Side-chain replacements in an antibody Fv against MLP328

The target is MLP-like protein 328 (MLP328) from Arabidopsis thaliana: MATSGTYVTEVPLKGSAEKHYKRWRSENHLFPDAIGHHIQGVTIHDGEWDSHGAIKIWNYTCDGKPEVFKERREIDDENMAVTFRGLEGHVMEQLKVYDVIFQFIQKSPDDIICKITMIWEKQNDDMPEPSNYMKFVKSLAADMDDHVLKA

The starting Fv, with its heavy (H:) and light (L:) chains each numbered sequentially, is: VH: EVQLVQSGAEVKKPGSSVKVSCKASGYEFRGYAIGWVRQAPGQGLEWMGWIIPNFGTADYAQKFQGRVTITADESTTTAYMELSGLTSDDTAVYYCARYGPTRWAMDVWGQGTTVTVSS VL: EIVLTQSPDFQSVTPKEKVTITCRASQSIFQYLHWYQQKPDQPPKLLIKYASQSFSGVPSRFSGSGSGTDFTLTINGLEAEDAGTYYCHQSSRHPYTFGPGTKVDIK

Here is the predicted structure of the unmutated complex.
């Protein structure tokens, strides 16, 4: 039974990798409007909305349950990737390491891939693997697609 | 049925501390932030800080940093605000309020606790 | 920290007339601005969240608008029970802050 691991998945999206990246990198304030059934609020704890190293607090619903999450983000413009490093929250009761990387890759003029990498380590051997959180973040990327297209 | 019920009024001497309780009911305590706001007589509202019980740590407005401690007890679903080094300028009504499930608005307020600091 | 200002400080208004209160932020807070009503000797009550969304049970005469740095609370047809003080509050970034308040009296 693995106590740490890495999940990788790809979510096919439409449009521009740059526009999708900008949404995740800089425009998190739009998430409650765009995918409000998943994300109910985002606020800045430290830094700016678009800065490397900013700390944000999220209010979301996962498997029908409200949760809170605090993260520090790392921005990699060269690869159009943003990393959310878990600091606090419901997920951190299960995991002592929870880092999620969203990378946007242009495949053709209208087709892109969001590559999601989740690096995790359990708090202890009794905790489940975070497959529910991987399912959740996949749904965020998928459901955000239409709203980025319309912008 | 979401309710916040605060502890009763207090009269304190300068230099002492006060600890106000805020008992929450009717919702999942761990998942919602509780903020603390004070209002001096005839004055406006002033945000002191907040706690998200799940995080176990609080955030404070700079004005109160070092004098205020905000905590939460999950077993009793009660938040606390302790303010130390009291002066007459700390005479105020102290409110707790819950941040709702969307947009971080304070949707439920406690009844208020009057703290009077007098020599 | 984000400073909120309100205008006017005070209004005395004839019943059934329109009340307009403005709130300005020192930097963009997008729509993360909320309005509260406080009657004498009572805790504040949430009226409008996220600039324009009425909270449950709030009369339709109350509406909010704006985004970025400029926001407006409107009472379209003031009632006697609306006398009180109105505060704006931002939740875009810590530390959260309130406007200084606008007192509304019945003429």
């Amino acid at each position: 039974m693995a106590t740490s691991g890495t999940y990788v998945t790809e979510v096919p999206l439409k449009g521009s990798a740059e526009k999708h990246y900008k949404r995740w990198r800089s425009e998190n304030h739009l998430f409650p409007d765009a995918i409000g059934h998943h994300i109910q609020g985002v606020t800045i704890h430290d830094g700016e909305w678009d800065s490397h190293g900013a700390i944000k607090i999220w209010n979301y619903t996962c498997d029908g349950k409200p949760e809170v999450f605090k993260e520090r983000r790392e921005i990699d413009d060269e690869n159009m990737a943003v990393t959310f490093r878990g600091l606090e929250g419901h997920v951190m009761e299960q995991l002592k390491v929870y880092d999620v990387i969203f990378q946007f890759i242009q495949k053709s003029p209208d087709d892109i891939i969001c590559k999601i990498t989740m690096i995790w380590e359990k708090q202890n051997d009794d905790m489940p693997e975070p497959s529910n959180y991987m399912k959740f973040v996949k749904s965020l990327a998928a459901d955000m697609d239409d709203h980025v297209l319309k912008a | 049925e979401v309710q916040l019920v605060q502890s009763g009024a207090e009269v304190k001497k300068p230099g002492s501390s006060v600890k106000v309780s805020c008992k929450a009911s009717g919702y999942e305590f761990r998942g919602y932030a509780i903020g603390w706001v004070r209002q001096a007589p005839g004055q406006g509202l002033e945000w002191m800080g907040w706690i998200i019980p799940n995080f176990g740590t609080a955030d404070y407005a700079q004005k109160f940093q070092g004098r205020v401690t905000i905590t939460a007890d999950e077993s009793t679903t009660t938040a606390y605000m302790e303010l130390s080094g009291l002066t007459s300028d700390d005479t105020a009504v102290y409110y707790c309020a819950r941040y709702g499930p969307t947009r971080w608005a304070m949707d439920v307020w406690g009844q208020g606790t009057t703290v009077t600091v007098s020599s | 920290e984000i400073v909120l200002t309100q205008s006017p400080d005070f209004q005395s208004v004839t019943p059934k007339e329109k009340v307009t209160i403005t709130c300005r932020a020192s930097q963009s807070i997008f729509q993360y601005l909320h309005w509260y009503q406080q009657k004498p000797d009572q805790p504040p009550k949430l009226l409008i969240k996220y600039a324009s969304q009425s909270f449950s049970g709030v009369p339709s005469r109350f509406s909010g608008s704006g985004s970025g740095t400029d926001f407006t609370l409107t009472i379209n047809g003031l009632e006697a029970e609306d006398a009180g003080t109105y505060y704006c509050h931002q939740s875009s970034r810590h530390p959260y802050t309130f406007g200084p308040g606008t007192k509304v009296d019945i003429k």

All structures and binding outcomes here are predictions from a modeled interface, not measurements.

Following H:W104E in CDR-H3, how does the binder compare with the starting design? It is predicted to bind far worse. The tryptophan lies against the target's strand residues G41, T43, I57 and N59, while the glutamate variant cannot be placed reliably. A charge probably suits this patch poorly. The start remains the parent, meaning the best design so far.

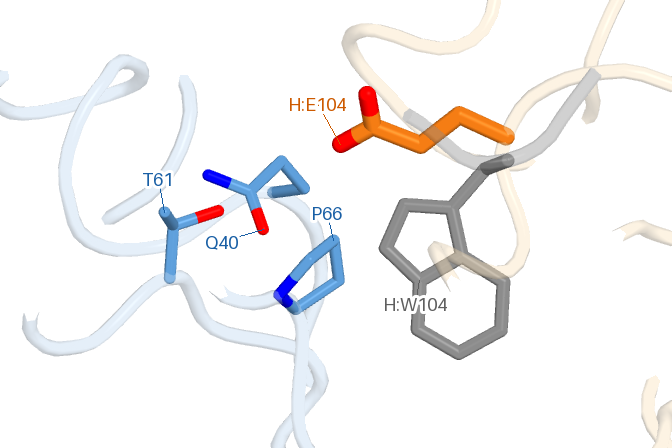
H:W104E near target Q40, T61 and P66, with the old binder overlaid on the new pose, the old side chain gray, the new one orange and target residues blue. Here and below, any dashes link polar atoms that lie close in one sampled model; a bond that most other predictions lack is treated as absent in the text.

Does L:H94F in CDR-L3 raise, lower or preserve binding? Predicted binding is preserved, and the parent stays. Both residues rest against target H45 and share a backbone hydrogen bond with target I44, which needs no particular side chain.

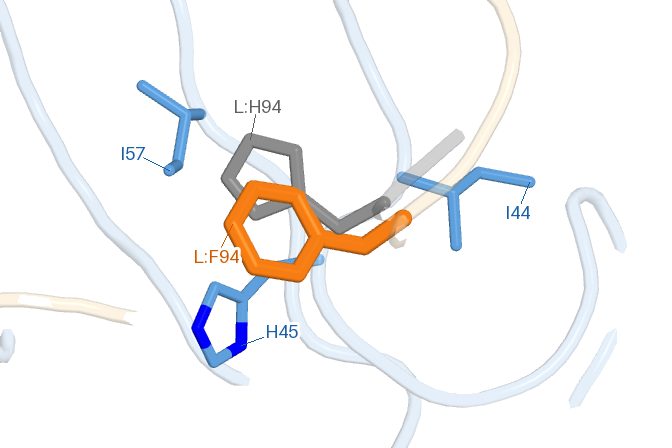
L:H94F beside target I44, H45 and I57.

How does L:S92W in CDR-L3 alter the interaction? The modeled interaction is greatly diminished, and the replacement is dropped. Serine hydrogen-bonds to target T43 and I44 through its backbone and to W49 through its hydroxyl. With tryptophan, no dependable binding arrangement emerges, perhaps because so close an approach leaves no room for its rings.

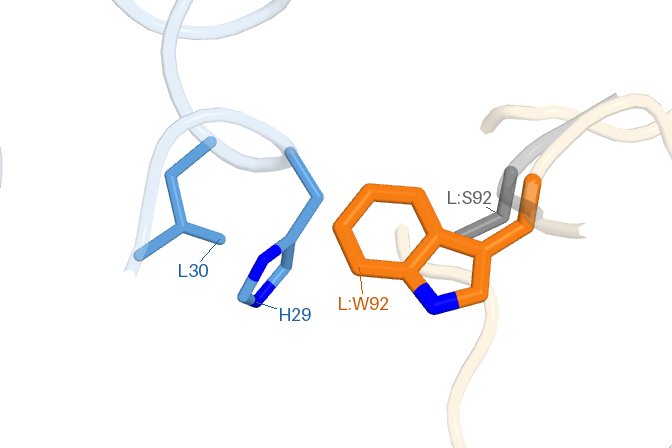
L:S92W near target H29 and L30, with the old binder overlaid on the new pose.

After L:H94L, how does binding compare with the parent's? It is predicted to be better, and this variant becomes the parent. Leucine keeps the backbone bond to target I44 and the packing against H45, so the contacts do not explain the gain. A branched aliphatic chain may fit better than the ring of histidine or phenylalanine.

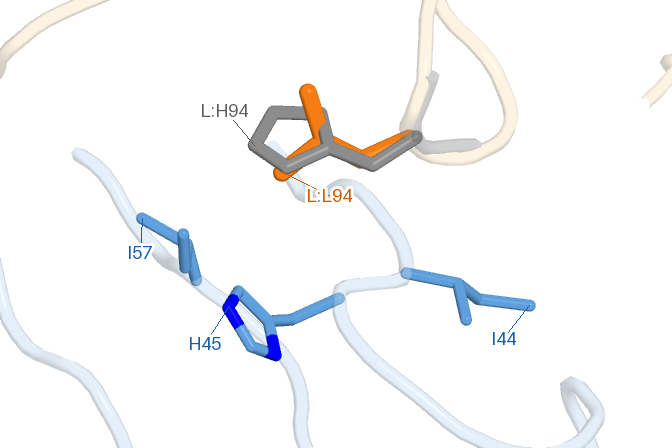
L:H94L beside target I44, H45 and I57.

Is binding raised, lowered or preserved by H:G31V in CDR-H1? Computed binding is preserved, so the parent stands. Glycine only grazes target V68 and H90, whereas valine reaches P66. Lost hydrogen bonds, from H:N54 to target H90 and from H:P101 to target N59, may offset that packing.

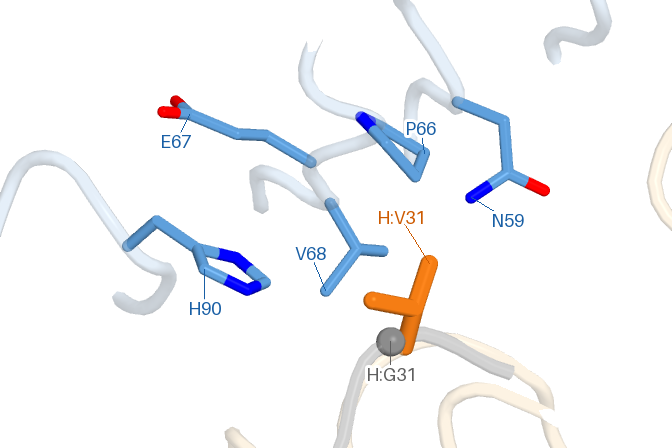
H:G31V among target N59, P66, E67, V68 and H90.

What does L:Y50L+L:R93V do to the interaction? It diminishes the predicted interaction, and neither replacement is kept. In CDR-L2, leucine gives up tyrosine's packing and hydrogen bond with target D33. In CDR-L3, valine still touches target I44 but loses arginine's salt bridge to E48 and bond to the G47 backbone. Both remove polar partners of acidic residues, so either could be responsible.

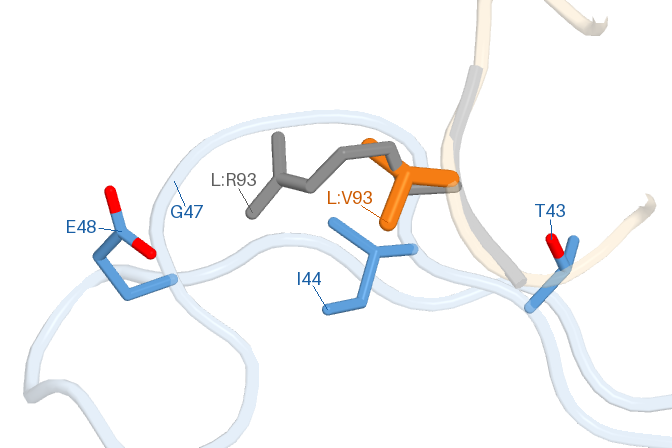
L:R93V beside target T43, I44, G47 and E48.

Following H:G31T+L:F30Y, how does the binder compare with the parent? It is expected to bind better, and both replacements carry forward. Threonine fills space that glycine leaves open, meeting target P66, E67 and H90 and hydrogen-bonding to H90. In CDR-L1, tyrosine covers target H29 and W49 as phenylalanine does. Hydrogen bonds also shift elsewhere, and this round cannot credit either replacement alone.

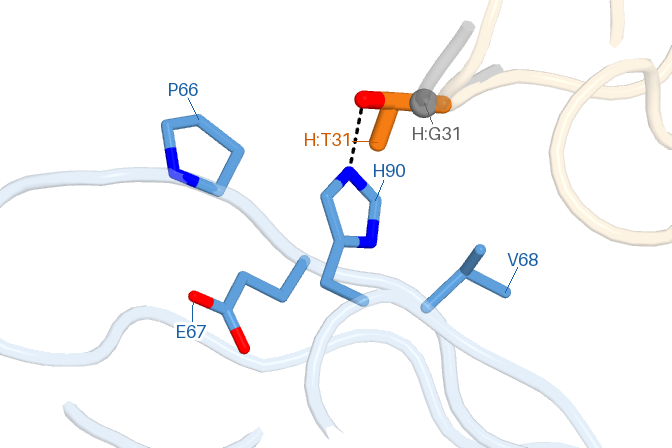
H:G31T beside target P66, E67, V68 and H90.

Does H:T31I+L:Q31R raise, lower or preserve binding? It preserves modeled binding, and the parent is retained. Isoleucine keeps only target P66 among threonine's partners, while neither glutamine nor arginine in CDR-L1 holds a lasting contact. This suggests that threonine's hydrogen bond to target H90 is dispensable.

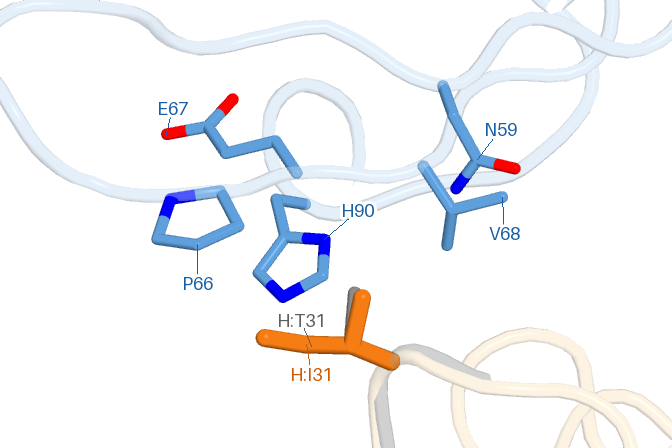
H:T31I among target N59, P66, E67, V68 and H90.

How does H:I52F+L:Y30S change the interaction? The computed interaction is diminished, and the pair is set aside. Phenylalanine in CDR-H2 meets target I57 and V68 just as isoleucine does. Serine, however, merely brushes target H29, where tyrosine covers H29 and W49. Lost aromatic packing is a plausible cause, though the bulkier H:F52 may also disturb H:W50 and H:F55, which both lose some packing.

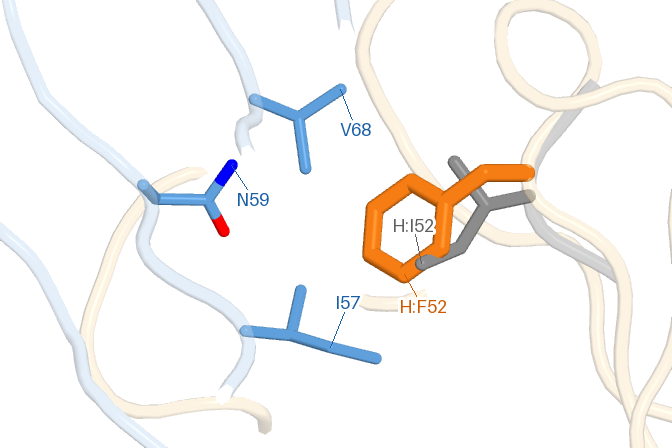
H:I52F beside target I57, N59 and V68.

With H:W104S+L:Q31M, how does binding compare with the parent's? It is predicted to be worse, so the parent stays. Serine loses tryptophan's hold on target G41, V42, T43, I57 and N59, although H:R103 moves onto I57 and N59. Methionine, like glutamine, finds no stable partner. Together with H:W104E, this points to a need for a broad ring over these strands.

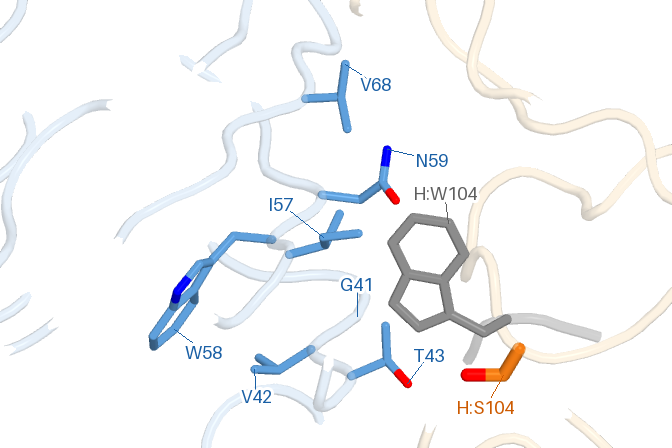
H:W104S over target G41, V42, T43, I57 and N59.

Is binding raised, lowered or preserved by H:N54I+L:Q31K? Predicted binding is raised slightly, making this the new parent. In CDR-H2, isoleucine lies against target H90 and E93, giving up asparagine's hydrogen bond to E93 and contact with V68 and G89. Lysine forms a salt bridge with target D33 as H:R103 loses its own, and L:Y30 shifts from target W49 to L30 and D33. These trades may explain why the gain, which belongs to the pair, is small.

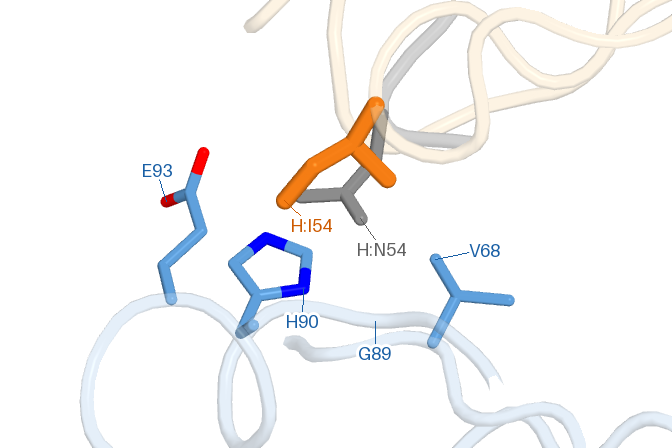
H:N54I beside target V68, G89, H90 and E93.

How does H:D59N+L:S91N alter the interaction? It leaves the modeled interaction essentially unaltered and is not adopted. Asparagine in CDR-H2 keeps aspartate's hydrogen bond to target H45, so the charge appears unnecessary. In CDR-L3, the bond to target T43 comes from the backbone and survives the replacement.

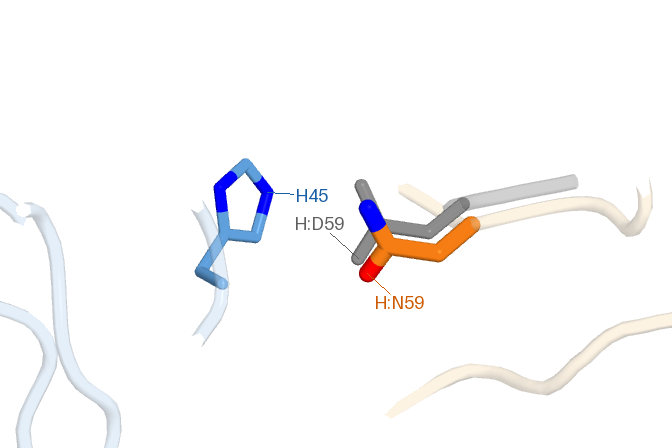
H:D59N beside target H45.

Following H:R30K in CDR-H1, how does the binder compare with the parent? It is expected to bind comparably, and arginine stays. Lysine supplies the same positive charge and keeps the salt bridge to target E93.

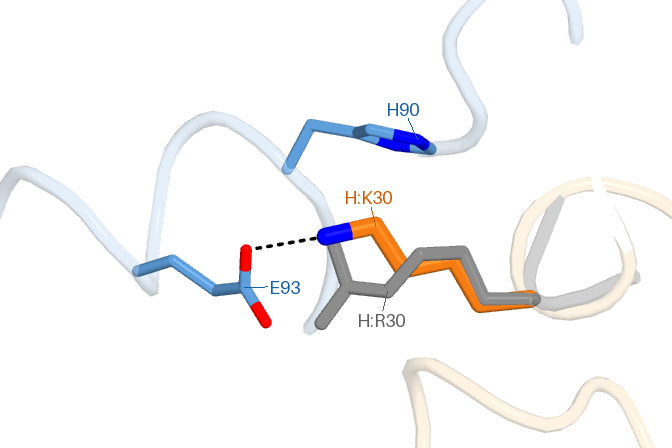
H:R30K beside target H90 and E93.

Does H:E28L+H:R30S in CDR-H1 raise, lower or preserve binding? Predicted binding is preserved, leaving the parent in place. Leucine settles against target P66, which glutamate hardly reaches, while serine loses the salt bridge to E93 and only skims H90. Either the new packing compensates or the bridge contributes little.

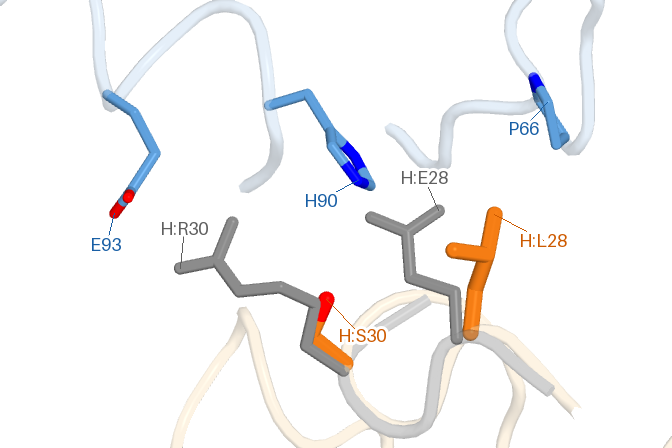
H:E28L+H:R30S near target P66, H90 and E93.

The best design overall carries H:G31T+H:N54I+L:F30Y+L:Q31K+L:H94L. It has a confidently modeled interface and is predicted to bind far better than the start.

Its sequence is: VH: EVQLVQSGAEVKKPGSSVKVSCKASGYEFRTYAIGWVRQAPGQGLEWMGWIIPIFGTADYAQKFQGRVTITADESTTTAYMELSGLTSDDTAVYYCARYGPTRWAMDVWGQGTTVTVSS VL: EIVLTQSPDFQSVTPKEKVTITCRASQSIYKYLHWYQQKPDQPPKLLIKYASQSFSGVPSRFSGSGSGTDFTLTINGLEAEDAGTYYCHQSSRLPYTFGPGTKVDIK

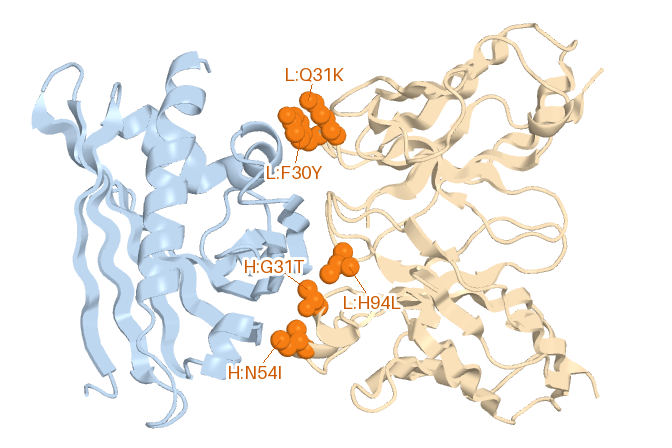
The final complex, with the target pale blue, the binder pale orange and side chains that differ from the start as orange spheres.

The predictions favor a binder that covers the target's strands with a large aromatic at H:104, supported by hydrophobic H:I52 and H:F55 around I57 and V68. They favor a CDR-L3 backbone bonded along target T43 and I44, with a small serine at L:92 and leucine rather than a ring at L:94.

At the edges, where the evidence comes from paired replacements, they favor threonine at H:31 and isoleucine at H:54 near target H90, and tyrosine at L:30 against target H29. The target's acidic residues appear to suit polar or positive partners: L:K31 and L:Y50 for D33, and L:R93 for E48. Positions H:28, H:30, H:59 and L:91 tolerate the replacements tried.

The predictions argue most strongly against an acidic or small residue at H:104 and bulk at L:92. They also disfavor making L:50 and L:93 aliphatic together, or shrinking L:30 while enlarging H:52.